The target was CMP95_11285, a UPF0250 protein from Gammaproteobacteria. Its site comprised the N-terminal loop, several β-strands and one face of a helix.

Target sequence: MNNRIPLENLKIQFPCEYPIKVIGTTSPKFFMTVMQILLKYDPSLSLAKTSERMSREGKYTSITFQFFAQGEQQLKSMFAELKNCSMVRLVL

Starting antibody Fv: VH: QVQLVQSGAEVKKPGASVKVSCKAFGYSISLHPIHWVRQAPGQGLEWVGWIQNIIGMTNYAQKFQGRVTMTRDTSISTAYMELSRLRSDDTAVYYCARPSGRYRALVIWGQGTMVTVSS VL: DIQMTQSPSSVSASVGDRVTIACRASESIGNDLNWYQQRPGKAPQLLIYAATNLRSGVPSRFSGSGSGTDFTLTINSLQPEDFATYYCQQLWILESTFGGGTKLEIK

Predicted complex (target, then binder):
């Protein structure tokens, strides 16, 4: 079966699902800390909307969230809070 | 139509700096990151780094740390890459590219900017 | 840094041939692997994203396979327009890297 997952629309029109990838230093608290931040901005977020992957050496963890985005200001505020989190290295 | 248009070719001497611009048309640059990729003549593609435009967060390939700065001006929909302390092996075509939102696949590429570093 | 080893560095083939290009990552990258085609003097163009998904408008003779560390681009029944250089790209973790490229030449 061919896996034909279409690419996202080149323009963002709110509201929409917005995939957020958060990369940080692996720790027991990393997932929960990031999830708690994201839930402030999207209360509908659940474990079913997340996936987690770790580097082979285990130094970094990447979590992808299917975030329900309602506007540019919501995204800006959420990204700013993630940027201030000491466990977070990169937000995509 | 979504597109990226880059500044023109540059000729520089060793030790100088260059600042390449990348103007976005057809979408809000603040909502998508910009990657910078270079290609020396006859060589392969080399990732330089990227900027997340909404908050100005950057990440650079290790070999460029300390010499590259990526910025943006969202009011004119333009991203910039500045490379300092230029060497002859920095001679390359420099591309800006925008990823897809979900997969980070580089779906839109600028036309490239040739930077030549020669004494 | 994740190293991407791409092979072969070049291949000679005829129109109608089947060609396979390999890309290996120094550590697991899941399916975070893209393939690009670059014609001389042009910017690269995306062919395949997330290891296996064809970009809209890419002919079905192109296919991608693999996950983890070993990935393959296959071109069935080469056409004249397919003679170009092909690059894989990983985009996992903090940095992105490209494979060294595979130049596909007409025999």
């Amino acid at each position: 079966m061919n896996n034909r997952i279409p690419l996202e629309n080149l323009k963002i029109q709110f509201p929409c699902e917005y995939p957020i990838k958060v990369i940080g230093t692996t720790s027991p608290k990393f997932f929960m800390t990031v999830m708690q931040i994201l839930l402030k901005y999207d209360p509908s977020l659940s474990l079913a909307k997340t996936s987690e992957r770790m580097s082979r050496e285990g130094k970094y963890t990447s979590i992808t969230f299917q975030f329900f985005a309602q506007g540019e200001q919501q995204l800006k505020s959420m990204f700013a809070e993630l940027k201030n989190c000491s466990m977070v290295r990169l937000v995509l | 139509q979504v597109q990226l248009v880059q500044s023109g070719a540059e000729v520089k001497k060793p030790g100088a700096s260059v600042k390449v611009s990348c103007k976005a048309f057809g979408y809000s640059i603040s909502l998508h990151p910009i990657h910078w990729v270079r290609q020396a003549p006859g060589q392969g593609l080399e990732w330089v780094g990227w900027i997340q435009n909404i908050i100005g967060m950057t990440n650079y390939a290790q070999k460029f740390q300390g010499r590259v700065t990526m910025t943006r001006d969202t009011s004119i929909s333009t991203a910039y890459m500045e490379l300092s302390r230029l060497r002859s092996d920095d001679t390359a075509v420099y591309y800006c590219a925008r990823p897809s939102g979900r997969y980070r696949a580089l779906v839109i590429w600028g036309q490239g900017t040739m930077v030549t570093v020669s004494s | 840094d994740i190293q991407m080893t791409q092979s072969p560095s070049s291949v000679s083939a005829s129109v109608g041939d089947r060609v396979t290009i390999a890309c290996r990552a120094s550590e697991s990258i899941g399916n975070d692997l893209n393939w690009y085609q670059q014609r001389p003097g042009k910017a690269p163009q995306l062919l395949i994203y997330a290891a296996t998904n064809l970009r809209s408008g890419v002919p079905s003779r192109f296919s991608g396979s693999g996950s983890g560390t070993d990935f393959t681009l296959t071109i069935n029944s080469l056409q004249p327009e397919d003679f170009a250089t092909y690059y894989c790209q990983q985009l996992w973790i903090l940095e992105s890297t490209f494979g060294g490229g595979t130049k596909l030449e007409i025999k």

All structures and outcomes described here were predicted by computation, and none was measured experimentally. Residues were numbered sequentially along each chain, with the antibody's marked heavy or light. Each mutant was compared with the parent sequence, meaning the best design up to that point.

With heavy Y27E in CDR-H1, the complex was predicted to be less stable. The tyrosine had only grazed target Leu10, and the glutamate could not be placed reliably. So faint a contact did not explain the loss, although the ring may have supported the loop's shape. The mutation was dropped.

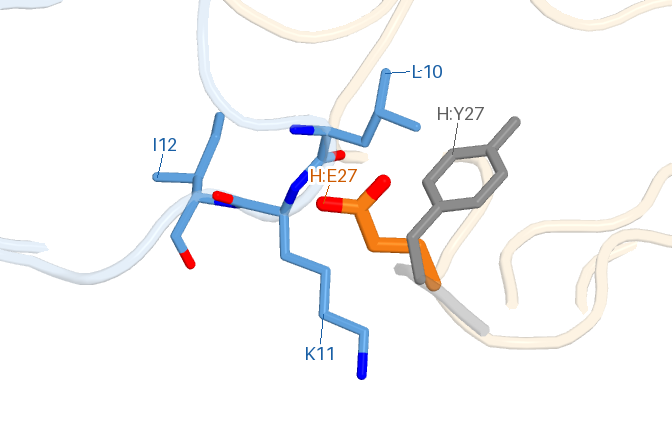
Heavy Y27E laid onto the parent pose, with the old side chain gray, the new one orange, and target Leu10, Lys11 and Ile12 blue. Each close-up shows one of several predicted models, with close polar atoms joined by dashes; a bond that most other predictions lack is treated as absent in the text.

Light G30D appeared to have little effect on predicted binding. In CDR-L1, a glycine at the fringe of target Arg53 became an aspartate that formed a salt bridge with it. The cost of removing water from both charges may have offset their attraction. Glycine was retained.

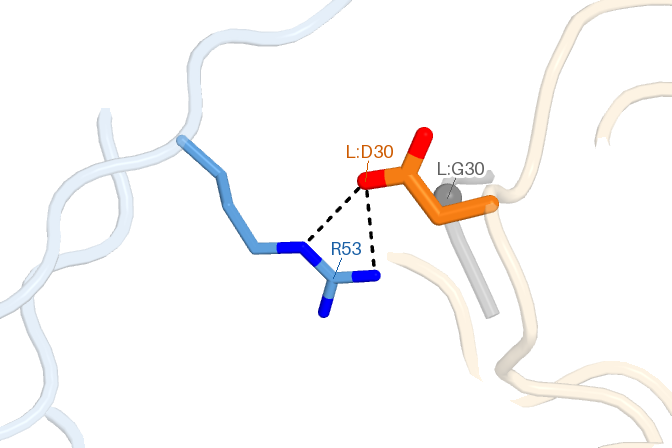
Light G30D beside target Arg53.

Computed affinity increased following light L54W in CDR-L2. Leucine had merely brushed target Arg4, whereas tryptophan lay against Asn2, Asn3 and Arg4 and shared a backbone-to-backbone hydrogen bond with Asn3. Its broad ring probably gave the target's N-terminus a surface to rest on. Elsewhere, light Ile93 gained contact with target Ile23, and heavy Tyr103 lost contact with target Ile5. This mutant became the parent sequence.

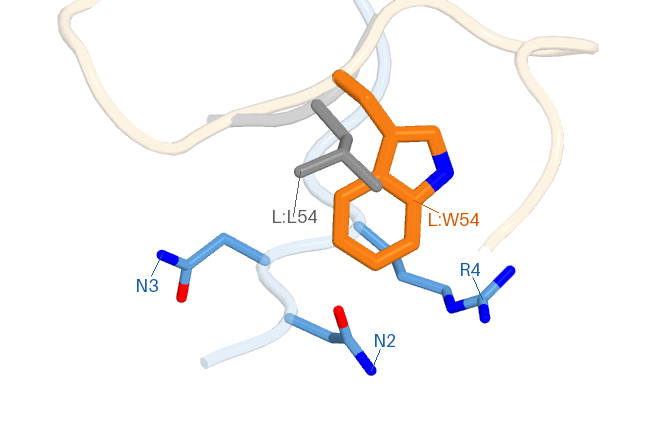
Light L54W with target Asn2, Asn3 and Arg4.

With heavy I55F, the modelled complex seemed far more loosely bound. This CDR-H2 isoleucine had packed against Phe79 and Lys83 of the target helix and made a backbone hydrogen bond to Lys83. Phenylalanine had no dependable placement. Both residues are hydrophobic, so the site presumably demanded a particular size and shape as well. Isoleucine stayed.

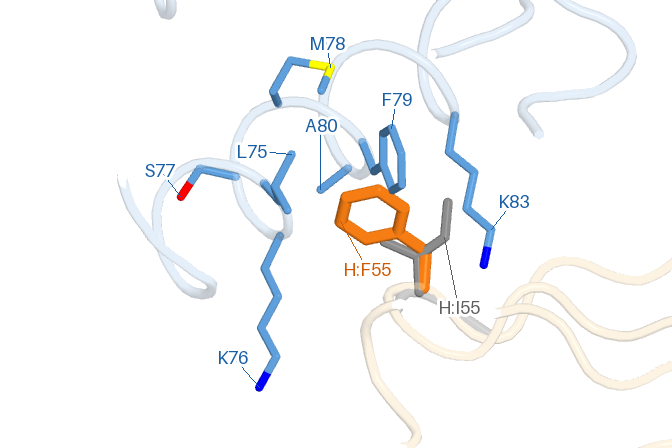
Heavy I55F laid onto the parent pose, near target residues including Lys76, Phe79 and Lys83.

Relative to the parent sequence, light W92F kept predicted affinity near baseline. In CDR-L3, tryptophan had covered target Arg53, Met54 and Ser55. Phenylalanine packed only against Arg53 but added a backbone hydrogen bond to target Lys21. Heavy Ile108 also reached target Leu10, while light Trp54 lost its backbone bond to target Asn3. The larger ring's extra coverage seemed dispensable, but the mutation offered no advantage and was not kept.

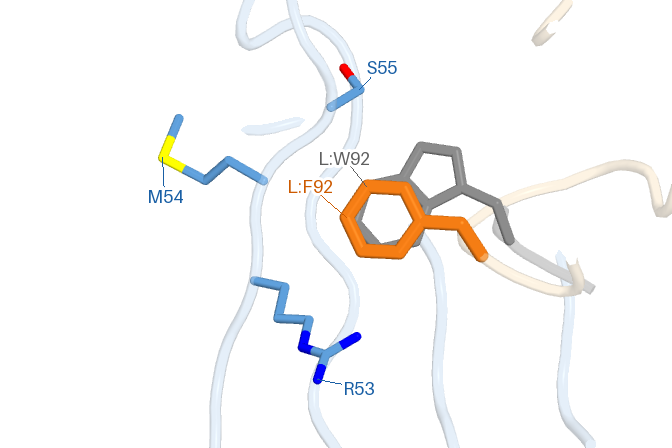
Light W92F with target Arg53, Met54 and Ser55.

When the binder acquired heavy R98Y, the complex was predicted to be about as stable as before. At the base of CDR-H3, arginine had hydrogen-bonded to the backbone of target Leu10, whereas tyrosine made no lasting contact. Heavy His32 gained packing with target Tyr18, as did heavy Val107 and Ile108 with target Leu10. Meanwhile heavy Val2, Ser30 and Gln52 lost contacts with target Leu10, Glu72 and Phe79, respectively. These gains and losses may have cancelled, and the parent sequence stood.

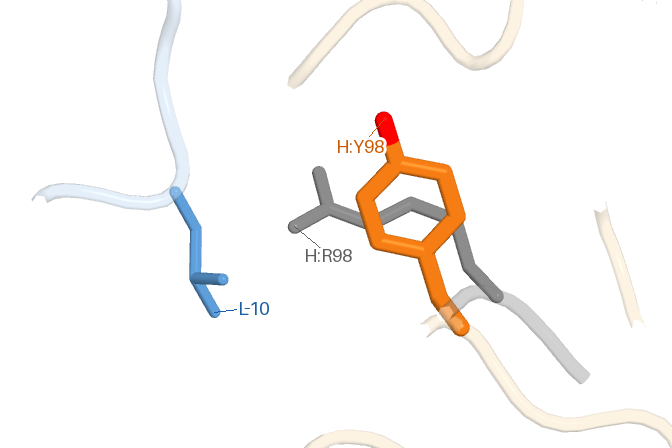
Heavy R98Y near target Leu10.

Heavy G101L appeared to improve predicted binding greatly. Glycine at this CDR-H3 position had offered only a backbone hydrogen bond to target Glu8. Leucine preserved that bond and added packing against target Glu8, Ile12, Tyr18 and Pro19. It probably filled a largely nonpolar space between the N-terminal loop and a strand, burying surface that glycine could not. The gain came even though heavy Val107 lost contact with target Leu7 and light Trp54 lost its backbone bond to target Asn3. The mutation was carried forward.

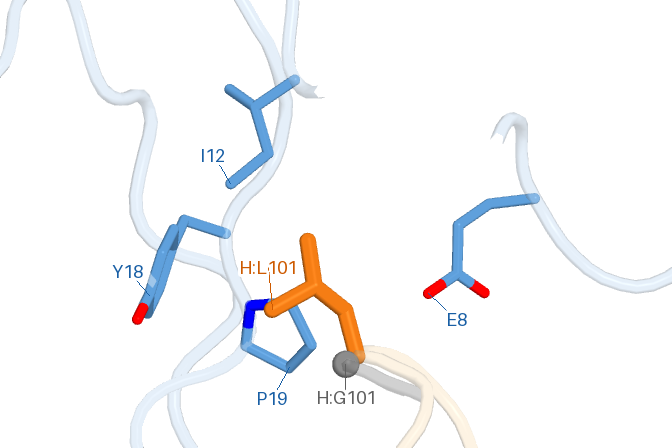
Heavy G101L with target Glu8, Ile12, Tyr18 and Pro19.

Against this new parent sequence, computed affinity was roughly maintained following light W92D. Tryptophan had rested on target Arg53 and Ser55, while aspartate scarcely reached Arg53 and formed no salt bridge despite its complementary charge. Together with the phenylalanine mutant, this suggested that little depended on the side chain here. Tryptophan remained.

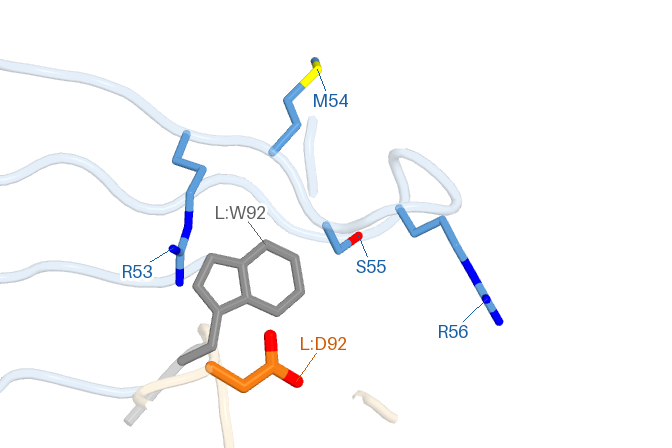
Light W92D with target Arg53, Met54, Ser55 and Arg56.

With heavy Q52L and light W54L together, the modelled complex seemed more loosely bound. In CDR-H2, leucine packed against target Phe79 as glutamine had. In CDR-L2, the return to leucine reduced packing with target Asn2 and Arg4 to glancing contact. The earlier single mutant at light position 54 made loss of the ring the likelier cause, although heavy Q52L was never tested alone. Neither mutation was kept.

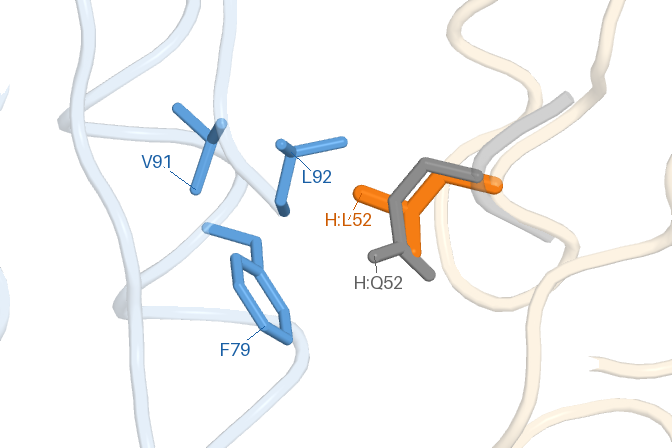
Heavy Q52L with target Phe79, Val91 and Leu92.

Compared with the parent sequence, light I29R lowered predicted affinity sharply. This CDR-L1 isoleucine had made only marginal contact with target Arg53, and the arginine's position was uncertain, so the contacts gave no clear explanation. Repulsion from target Arg53 or loss of hydrophobic support within the loop could have been responsible. The mutant was discarded.

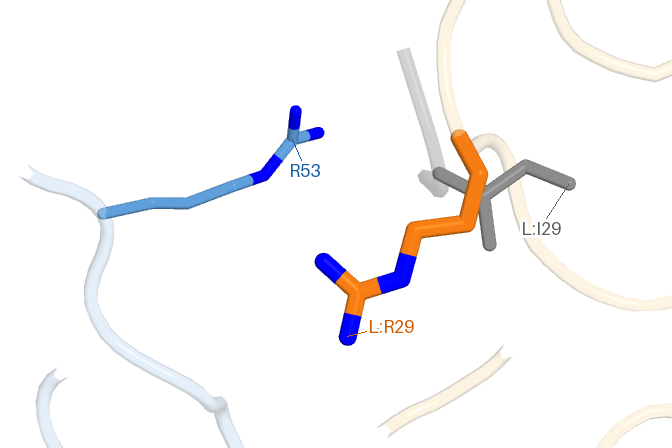
Light I29R near target Arg53.

Once the binder carried heavy I55Q and light S28L, the complex was expected to be far less stable. Heavy Ile55 had engaged target Phe79 and Lys83, whereas light Ser28 in CDR-L1 had no persistent partner. Neither replacement could be positioned with confidence. A polar amide may have been a poor substitute for isoleucine's compact hydrocarbon, in keeping with the sensitivity seen for heavy I55F, but the two mutations were not separated. Both were dropped.

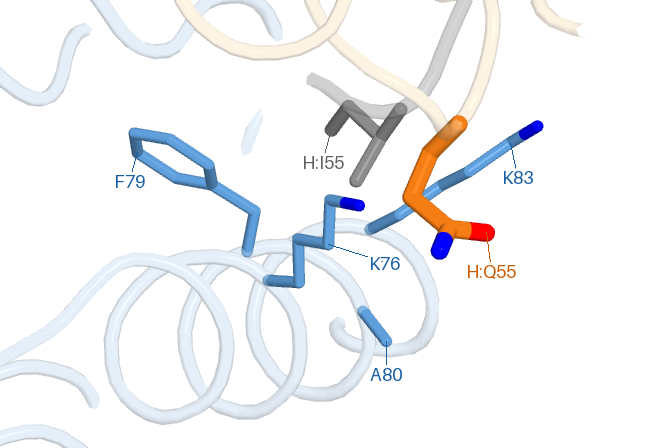
Heavy I55Q with target Lys76, Phe79, Ala80 and Lys83.

Light N53W appeared to leave predicted binding essentially unchanged. In CDR-L2, asparagine had packed against target Ile5, and tryptophan reached both Ile5 and Asn3. Light Ser26 and Ile29 also gained backbone hydrogen bonds to target Arg56 and Arg53, respectively. Why these additions brought no benefit was not evident from the contacts. Asparagine was retained.

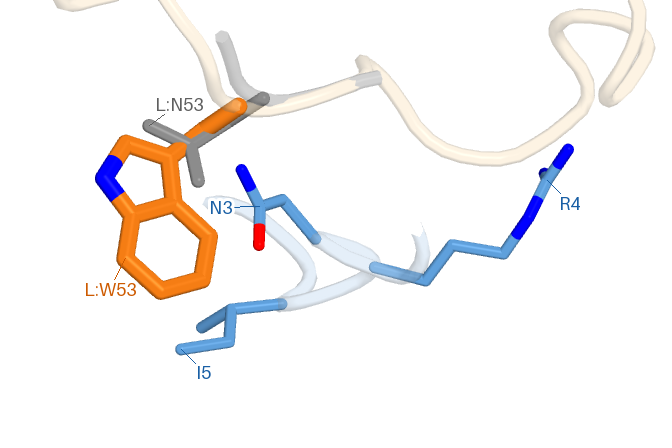
Light N53W with target Asn3, Arg4 and Ile5.

Computed affinity decreased following heavy G26E and heavy H32G, both in CDR-H1. Glutamate, like the glycine before it, only skimmed target Lys11. Removing the histidine exchanged packing against target Ile12 for a faint contact with Tyr18, and heavy Val2 lost contact with target Leu10. Poorer coverage of these nonpolar loop residues was a plausible cause, though neither mutation could be blamed individually. The parent sequence was unchanged.

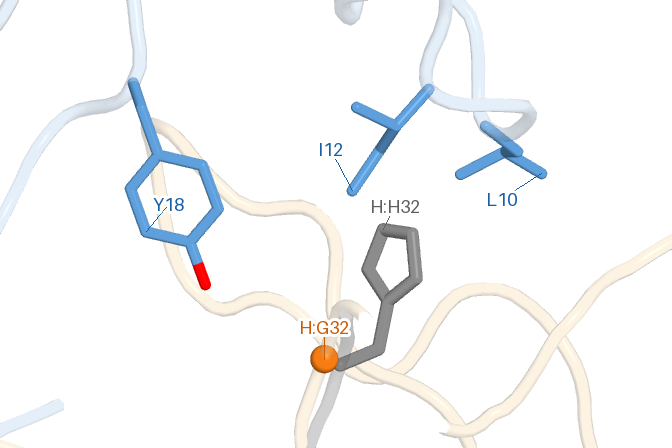
Heavy H32G with target Leu10, Ile12 and Tyr18.

With light I93R, the modelled complex seemed much more loosely bound. In the parent sequence, this CDR-L3 isoleucine lay against target Ser55, and no reliable arrangement emerged for arginine. A long, positively charged side chain may have been hard to accommodate along a stretch already bearing target Arg53 and Arg56. The mutation was set aside.

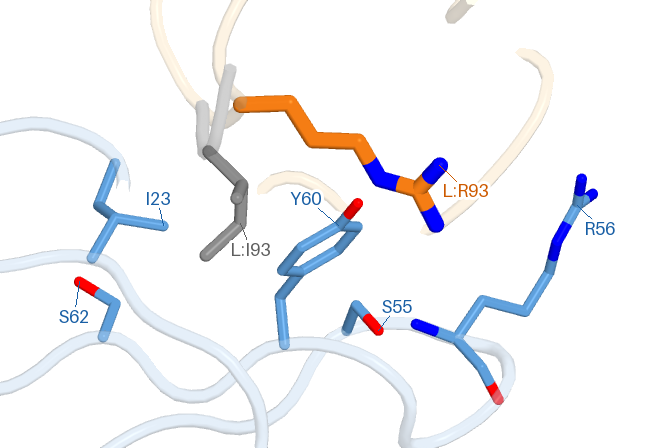
Light I93R with target Ile23, Ser55, Arg56, Tyr60 and Ser62.

With the parent sequence as the baseline, heavy P33V and light L91S together raised predicted affinity greatly. In CDR-H1, proline had made no consistent contact, and valine just reached target Leu92. In CDR-L3, leucine had grazed target Lys21, whereas serine made backbone hydrogen bonds to Lys21 and Arg53. Heavy Gln52 also gained packing with target Leu92, and heavy Arg104 formed hydrogen bonds to the backbone of target Pro19 and Leu92. Replacing a rigid proline and a bulky leucine may have let the loops settle against the strands, but the credit belonged to the pair. Both mutations were kept.

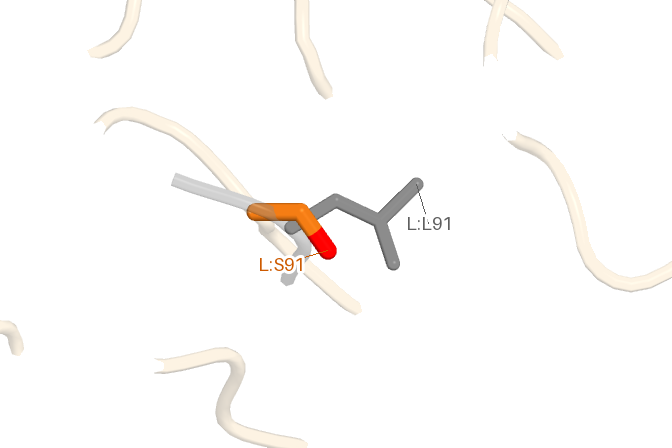
Light L91S, with no target residue close enough to be drawn.

The best design therefore carried heavy P33V and G101L with light L54W and L91S. It was predicted to bind far better than the starting antibody, and its interface was modelled with confidence.

Final sequence: VH: QVQLVQSGAEVKKPGASVKVSCKAFGYSISLHVIHWVRQAPGQGLEWVGWIQNIIGMTNYAQKFQGRVTMTRDTSISTAYMELSRLRSDDTAVYYCARPSLRYRALVIWGQGTMVTVSS VL: DIQMTQSPSSVSASVGDRVTIACRASESIGNDLNWYQQRPGKAPQLLIYAATNWRSGVPSRFSGSGSGTDFTLTINSLQPEDFATYYCQQSWILESTFGGGTKLEIK

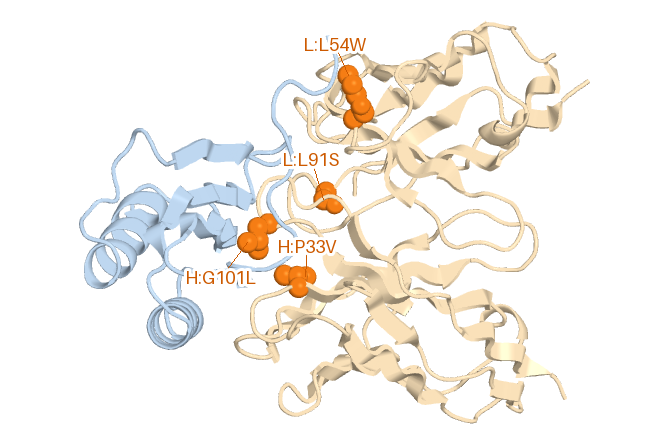
The final complex, with the target pale blue, the binder pale orange and the side chains that differ from the start as orange spheres.

Overall, the predictions favored a binder that held three parts of this target. At the N-terminal loop, they favored a broad aromatic ring at light 54 and an aliphatic side chain at heavy 101, with heavy His32 left against target Ile12. At the helix and adjoining strand, they favored isoleucine at heavy 55, within a hydrophobic patch that included heavy Trp50, Ile54 and Met57. Along the strands, they favored a small serine at light 91 paired with valine at heavy 33, accompanied by hydrogen bonds from heavy Arg104 to the target backbone.

The predictions disfavored arginine in place of light Ile29 or Ile93 near the target's basic residues, a bulky ring or possibly a polar group at heavy 55, and glutamate in place of heavy Tyr27. Light 92 tolerated quite different side chains, and neither a salt bridge at light 30 nor a larger ring at light 53 was enough to improve predicted binding.